# Designing a minibinder for a MarR family regulator

The target is a MarR family transcriptional regulator from Pseudonocardiaceae.

Target sequence: MKPLGWWLRHLHELLESSMAQTLDAESLTRRHWQVLNTIALGARTPEQVDTAMAPFVTGEGSMAPKVADLRARGWVDDDGTLTADGREAHTRVEERIKEFRAKAVESISDDDYRTTLRTLERCAANLEAA

Starting binder sequence: SLSEEEEKEELARKAKGVQTVLTLVKNNPEASEEIREKAQAILDDMEKAFAEKSKKALKAAQRALAKLIFGGTDYFDER

In silico complex, binder last:
Amino acid sequence: MKPLGWWLRHLHELLESSMAQTLDAESLTRRHWQVLNTIALGARTPEQVDTAMAPFVTGEGSMAPKVADLRARGWVDDDGTLTADGREAHTRVEERIKEFRAKAVESISDDDYRTTLRTLERCAANLEAA
Amino acid sequence: SLSEEEEKEELARKAKGVQTVLTLVKNNPEASEEIREKAQAILDDMEKAFAEKSKKALKAAQRALAKLIFGGTDYFDER
Repeated sequence: MKPLGWWLRHLHELLESSMAQTLDAESLTRRHWQVLNTIALGARTPEQVDTAMAPFVTGEGSMAPKVADLRARGWVDDDGTLTADGREAHTRVEERIKEFRAKAVESISDDDYRTTLRTLERCAANLEAA
Repeated sequence: SLSEEEEKEELARKAKGVQTVLTLVKNNPEASEEIREKAQAILDDMEKAFAEKSKKALKAAQRALAKLIFGGTDYFDER
């Protein structure tokens, strides 16, 4: 039986590759997807996108090139909101992610899933208290 | 490194930027009611923390905004 650390790393790698594969079907990186979602929720300018994403992109440059890429696709208009095509693309990606999530937990009961989360949370809490 | 006054001015500008995005989310009819309510709750927390005007308070608001936005792009739905 492989130890906990092996399973955490292996599962993380599988999740990363599966998300990348899902997004690659739409020619999106994860950063492009995050930018698209930020705009869908209400950000309108590249500066507002940067503000919203700042905690996760420290040390990276501005997301303005990603916004420009989405605009070039016809998904973001001159006002910085999603076009009809951009809304449709956002919905397609959300649906594919829902399919991936459903497959990842297929035949796993809600109780087993919640127990797993509680166990991982407790492990993390023990290490934080040290 | 910045002077104390320059640091306070930078914190104020960043806090205003975060408030602006949260206001756009709160007022976005395309966002769910749950998302809009969470955006308002973060704005309320920022108002309570304004007397502090600290880097810690700004970081907490930035993290809360990022979690609100990135919750829909994570591997699994937390709701």

All structures and binding outcomes described here are computed rather than measured.

## The binder's tail and third helix

Does Phe76→Met bring a gain, a loss or no change in predicted binding? Essentially no change, so the starting binder remains the working design. In the binder's C-terminal tail, Phe76 rests against the target's Leu15, Arg101 and Ala104. Methionine finds no lasting partner, which suggests that the ring's contacts add little here.

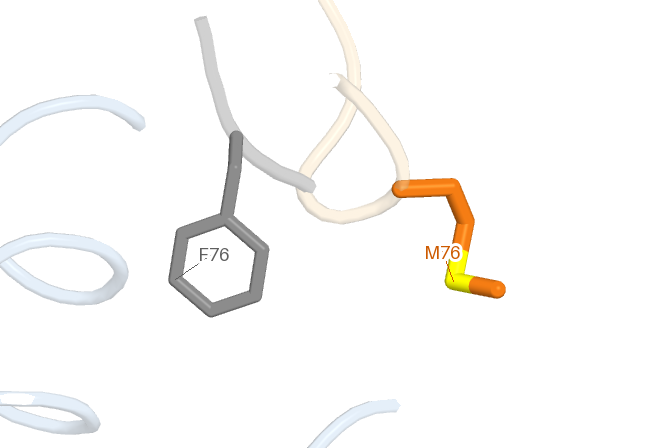
Phe76→Met, with the old side chain gray and the new one orange; target residues, blue in other close-ups, are too distant to appear. Only one of the repeated predictions is pictured each time, with dashes for its possible hydrogen bonds; a bond that most other predictions lack is treated as absent in the text.

Is complex formation favoured or disfavoured by Phe76→Asp? Neither, by prediction. Aspartate also gives up the ring's contacts, yet even this small, charged replacement carries no clear cost. Phe76 stays.

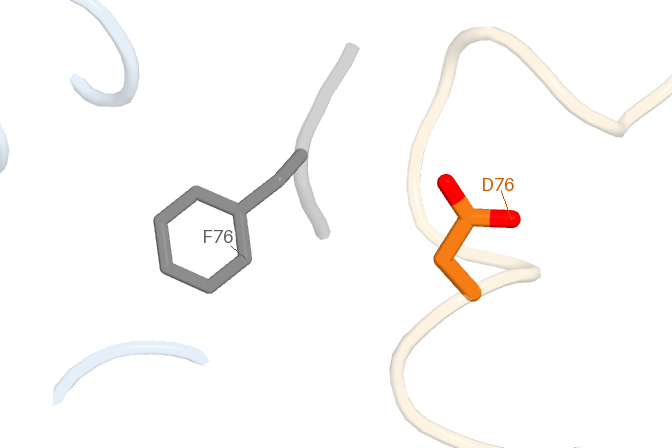
Phe76→Asp, with no target residue near enough to draw.

How would you characterise binding with Phe70→Ile and Gly72→Asp together? As about unchanged in the model, so neither is kept. On the binder's third helix, isoleucine still meets target Gln34 and Phe56 but loses Met53, while Asp72 in the tail makes a backbone hydrogen bond to target Arg101. The two effects may be small or may cancel.

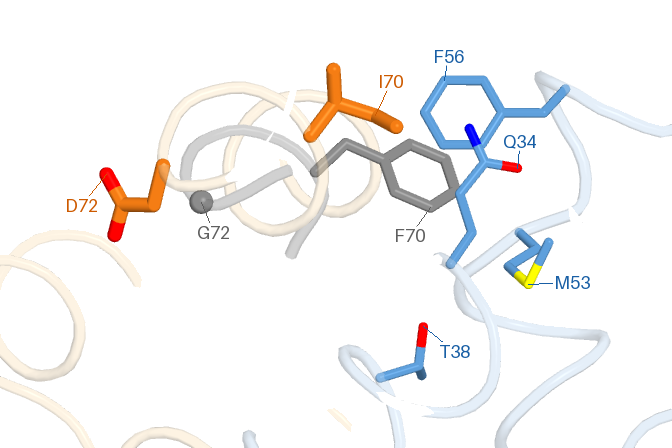
Phe70→Ile and Gly72→Asp, with target Gln34, Thr38, Met53 and Phe56.

Consider Tyr75→Asn: does it raise, lower or preserve predicted binding? It roughly preserves it, and tyrosine stays. The ring lies against target Leu15, Glu16 and Met19, whereas the smaller asparagine only hydrogen-bonds to target Arg101. A new backbone bond from binder Gly72 to that arginine may compensate.

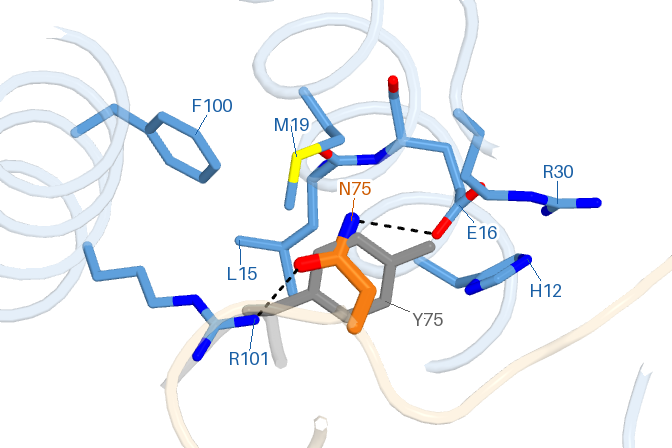
Tyr75→Asn, with target residues including Leu15, Glu16, Met19 and Arg101.

If the Leu65→Met candidate were built, would it outbind the working design? Probably not; they are predicted to be even, so leucine stays. Both side chains reach from the third helix to target Ala52, and either hydrophobic shape seems to serve.

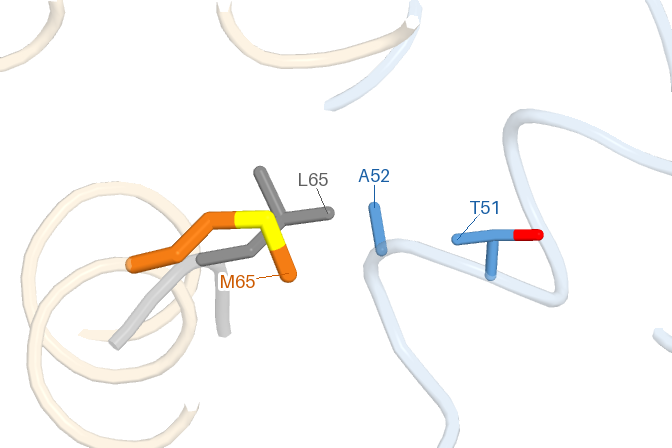
Leu65→Met beside target Thr51 and Ala52.

## Along the tail

Would dropping Glu78→Leu from the panel mean missing a better binder? Yes; it is predicted to bind better and becomes the working design. Glutamate has no stable partner, but leucine settles among target Arg101, Ala104, Val105 and Tyr113, with a backbone hydrogen bond to that tyrosine. Its binder neighbours Asp77 and Arg79 gain hydrogen bonds too. This largely nonpolar patch probably suits leucine because burying a carboxylate there would strip away its water.

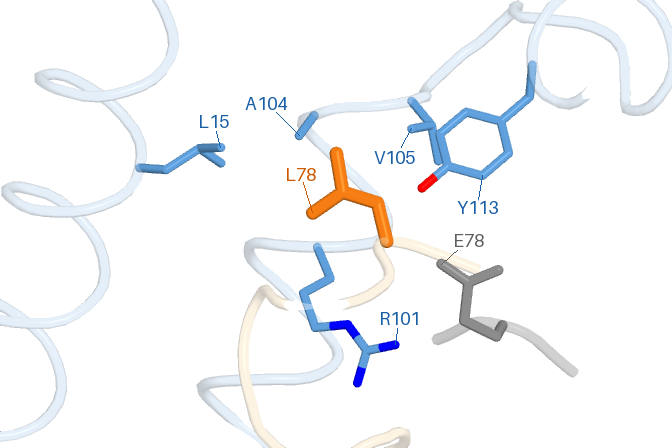
Glu78→Leu among target Leu15, Arg101, Ala104, Val105 and Tyr113.

Gain, loss or no change from Gly72→Pro? A predicted gain, and proline joins Leu78 in the working design. Glycine, which by now makes a backbone hydrogen bond to target Arg101, gives way to a ring that leans on the same residue. Proline also restricts the backbone, which may lower the cost of ordering the tail.

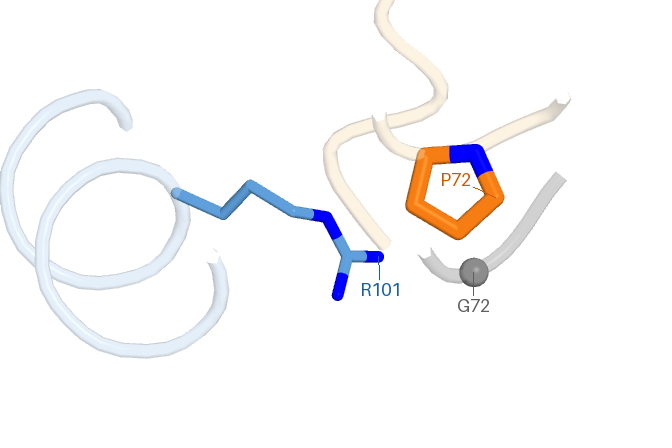
Gly72→Pro beside target Arg101.

Does Tyr75→Pro favour or disfavour the complex? It disfavours it in the model and is set aside. Tyrosine, now lying against target Phe56, is replaced by a proline touching target Met19 and Arg30. Binder Asp74 loses its salt bridge to that arginine, and binder Pro72 trades packing against target Arg101 for a backbone bond. The contacts do not single out a cause.

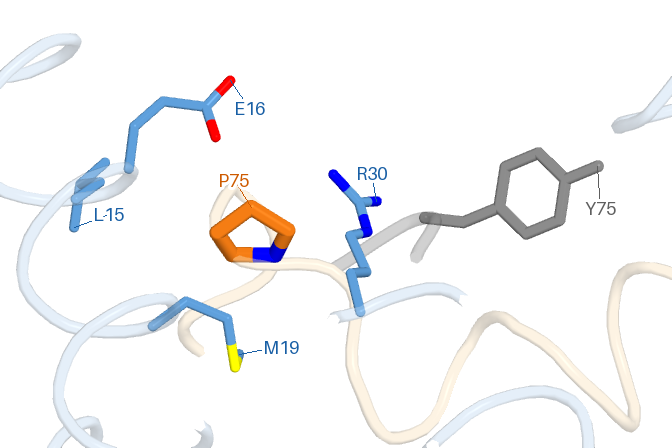
Tyr75→Pro with target Leu15, Glu16, Met19 and Arg30.

What is the binding outcome of Arg79→Gln? Binding is predicted to suffer, so arginine stays. This last binder residue hydrogen-bonds to the backbone of target Val105, Ile108 and Ser109, lies against Val105 and Tyr113, and forms a salt bridge with Asp110. Shorter, neutral glutamine holds none of these, so the tail probably loses an anchor.

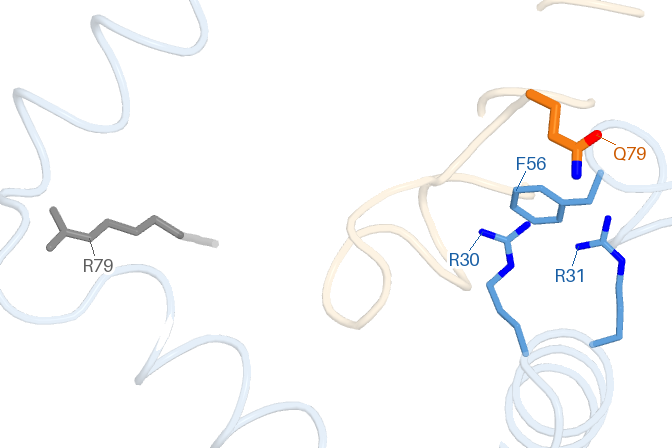
Arg79→Gln with target Arg30, Arg31 and Phe56.

## The helical body and the tail's tip

Take Ala31→Ser: is binding raised, lowered or preserved? Preserved, by prediction, and the substitution is not kept. In the loop after the binder's first helix, either residue only grazes target Leu41, apparently leaving a hydroxyl little to do.

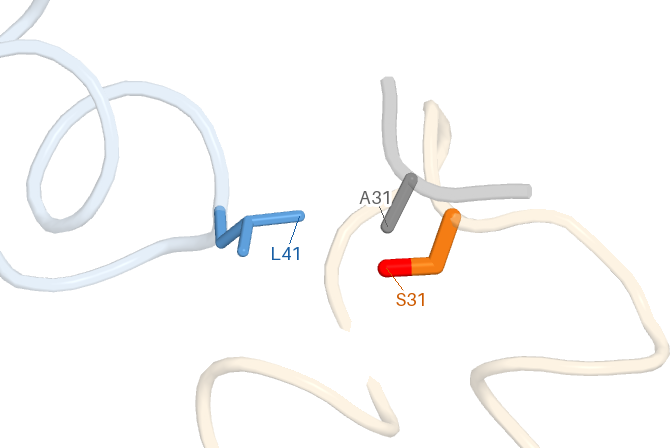
Ala31→Ser near target Leu41.

Would a candidate carrying Ala49→Lys and Arg79→Gln beat the working design? Probably not; it is expected to fall short, and neither substitution is kept. Position 49, on the binder's second helix, has no persistent target contact before or after. Glutamine again forfeits the network around target Asp110, a likely explanation since it is also harmful alone.

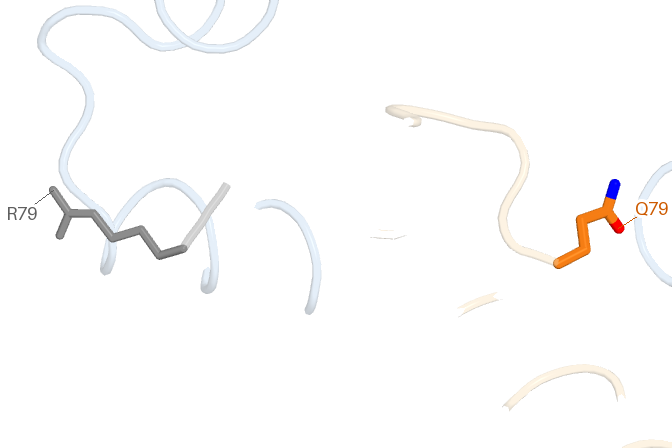
Arg79→Gln in this candidate, with no target residue close enough to show.

Would leaving out Leu24→Lys mean overlooking a better binder? No; predicted binding declines, and leucine stays. From the binder's first helix, leucine touches target Gly42, while lysine reaches both Gly42 and Gln48. The added contact does not explain the decline, though partly burying a charge may be costly.

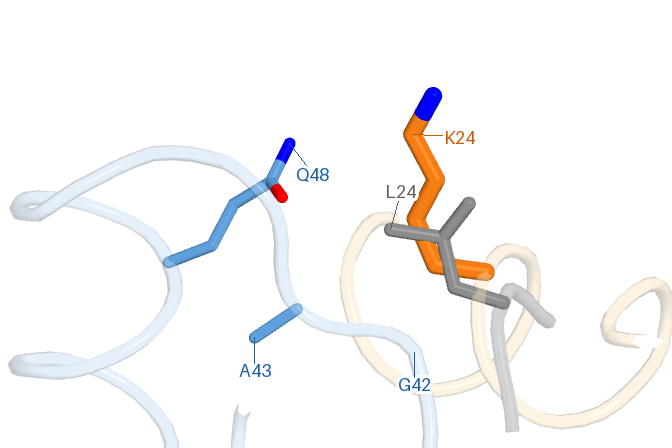
Leu24→Lys with target Gly42, Ala43 and Gln48.

## The base and middle of the tail

Is Asp74→Lys a gain, a loss or no change? A predicted loss, so aspartate stays. It forms a salt bridge with target Arg30, hydrogen-bonds to Gln34 and touches Phe56; lysine retains only the last of these. Putting a positive charge near that arginine plausibly adds repulsion.

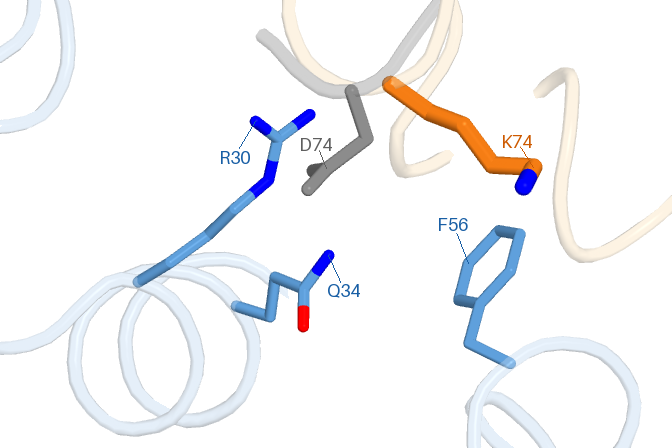
Asp74→Lys with target Arg30, Gln34 and Phe56.

Is complex formation favoured or disfavoured by Gly71→Ala with Tyr75→Pro? Favoured, by prediction, and both enter the working design. Alanine, ending the third helix, only brushes target Arg101, where glycine had no lasting contact. Position 75 moves from target Phe56 to Met19 and Phe100. Binder Thr73 and Phe76 pick up target Glu94 and His12 respectively, although the salt bridge from binder Asp74 is lost. Since Pro75 alone does worse, alanine may steady the helix end and steer proline toward a better site. Alanine is not tried alone.

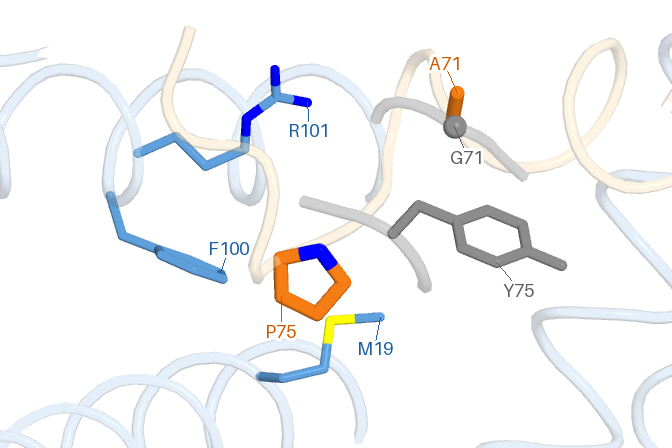
Gly71→Ala and Tyr75→Pro, with target Met19, Phe100 and Arg101.

How does binding fare with Thr20→Ile and Pro75→Leu? It is predicted to be far weaker, and neither is kept. Position 20, on the first helix, only skims target Gln48 either way. Leucine retains target Met19 and Phe100 and adds Ser18 and Ile97, so the contacts do not explain the drop. Losing proline's rigidity might, but neither substitution is isolated.

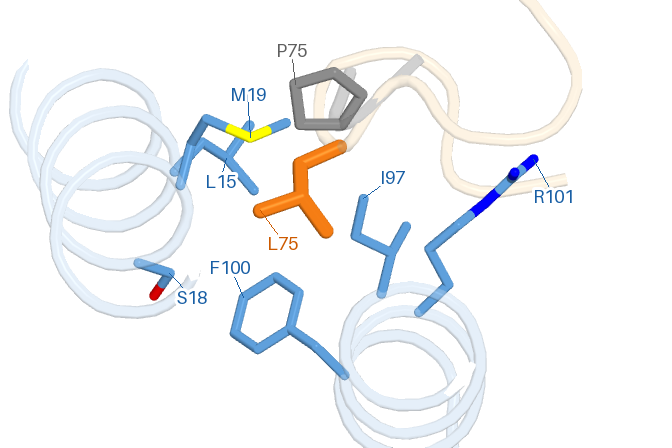
Pro75→Leu with target residues including Ser18, Met19, Ile97 and Phe100.

Consider Asp77→Glu: does it raise, lower or preserve computed binding? It roughly preserves it, and aspartate stays. Both residues make a backbone hydrogen bond to target Arg101, which presumably depends little on side-chain length.

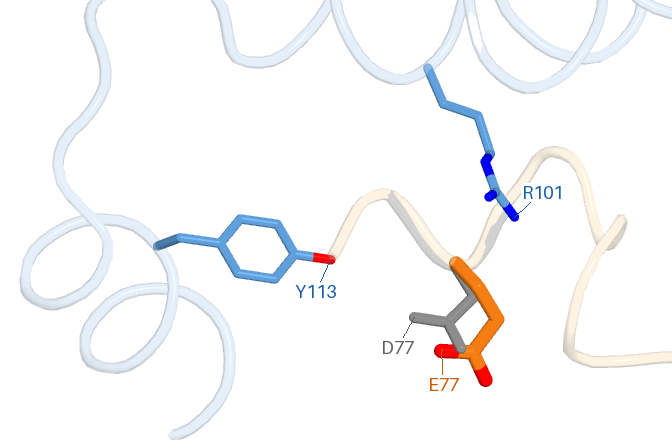
Asp77→Glu with target Arg101 and Tyr113.

## The whole interface

The best design carries Gly71→Ala, Gly72→Pro, Tyr75→Pro and Glu78→Leu. It is predicted to bind far better than the start, with a confidently modelled interface.

Final sequence: SLSEEEEKEELARKAKGVQTVLTLVKNNPEASEEIREKAQAILDDMEKAFAEKSKKALKAAQRALAKLIFAPTDPFDLR

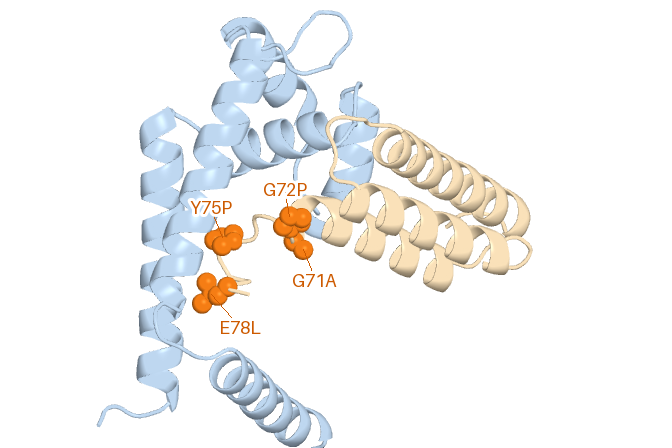
The final complex, with the target pale blue, the binder pale orange and side chains that differ from the start as orange spheres.

The predictions favour a tail anchored at its tip: a hydrophobic leucine at binder position 78 against target Ala104, Val105 and Tyr113, and arginine at 79 to reach target Asp110 and the nearby backbone. They also favour proline at 72 and the pairing of Ala71 with Pro75, probably for the shape these impose.

In the binder's modelled body, hydrophobic Val21, Leu24, Leu65, Ala66, Ile69 and Phe70 cover the target surface around Leu41, Gln48, Ala52 and Phe56, while binder Asn28 hydrogen-bonds to the target's backbone. Several of these are never varied. Binder positions 31, 65, 76 and 77 tolerate the substitutions tried, in the designs where they are tried. The predictions argue against lysine at 24 or 74, glutamate at 78, glutamine at 79, Pro75 without Ala71, and Ile20 combined with Leu75.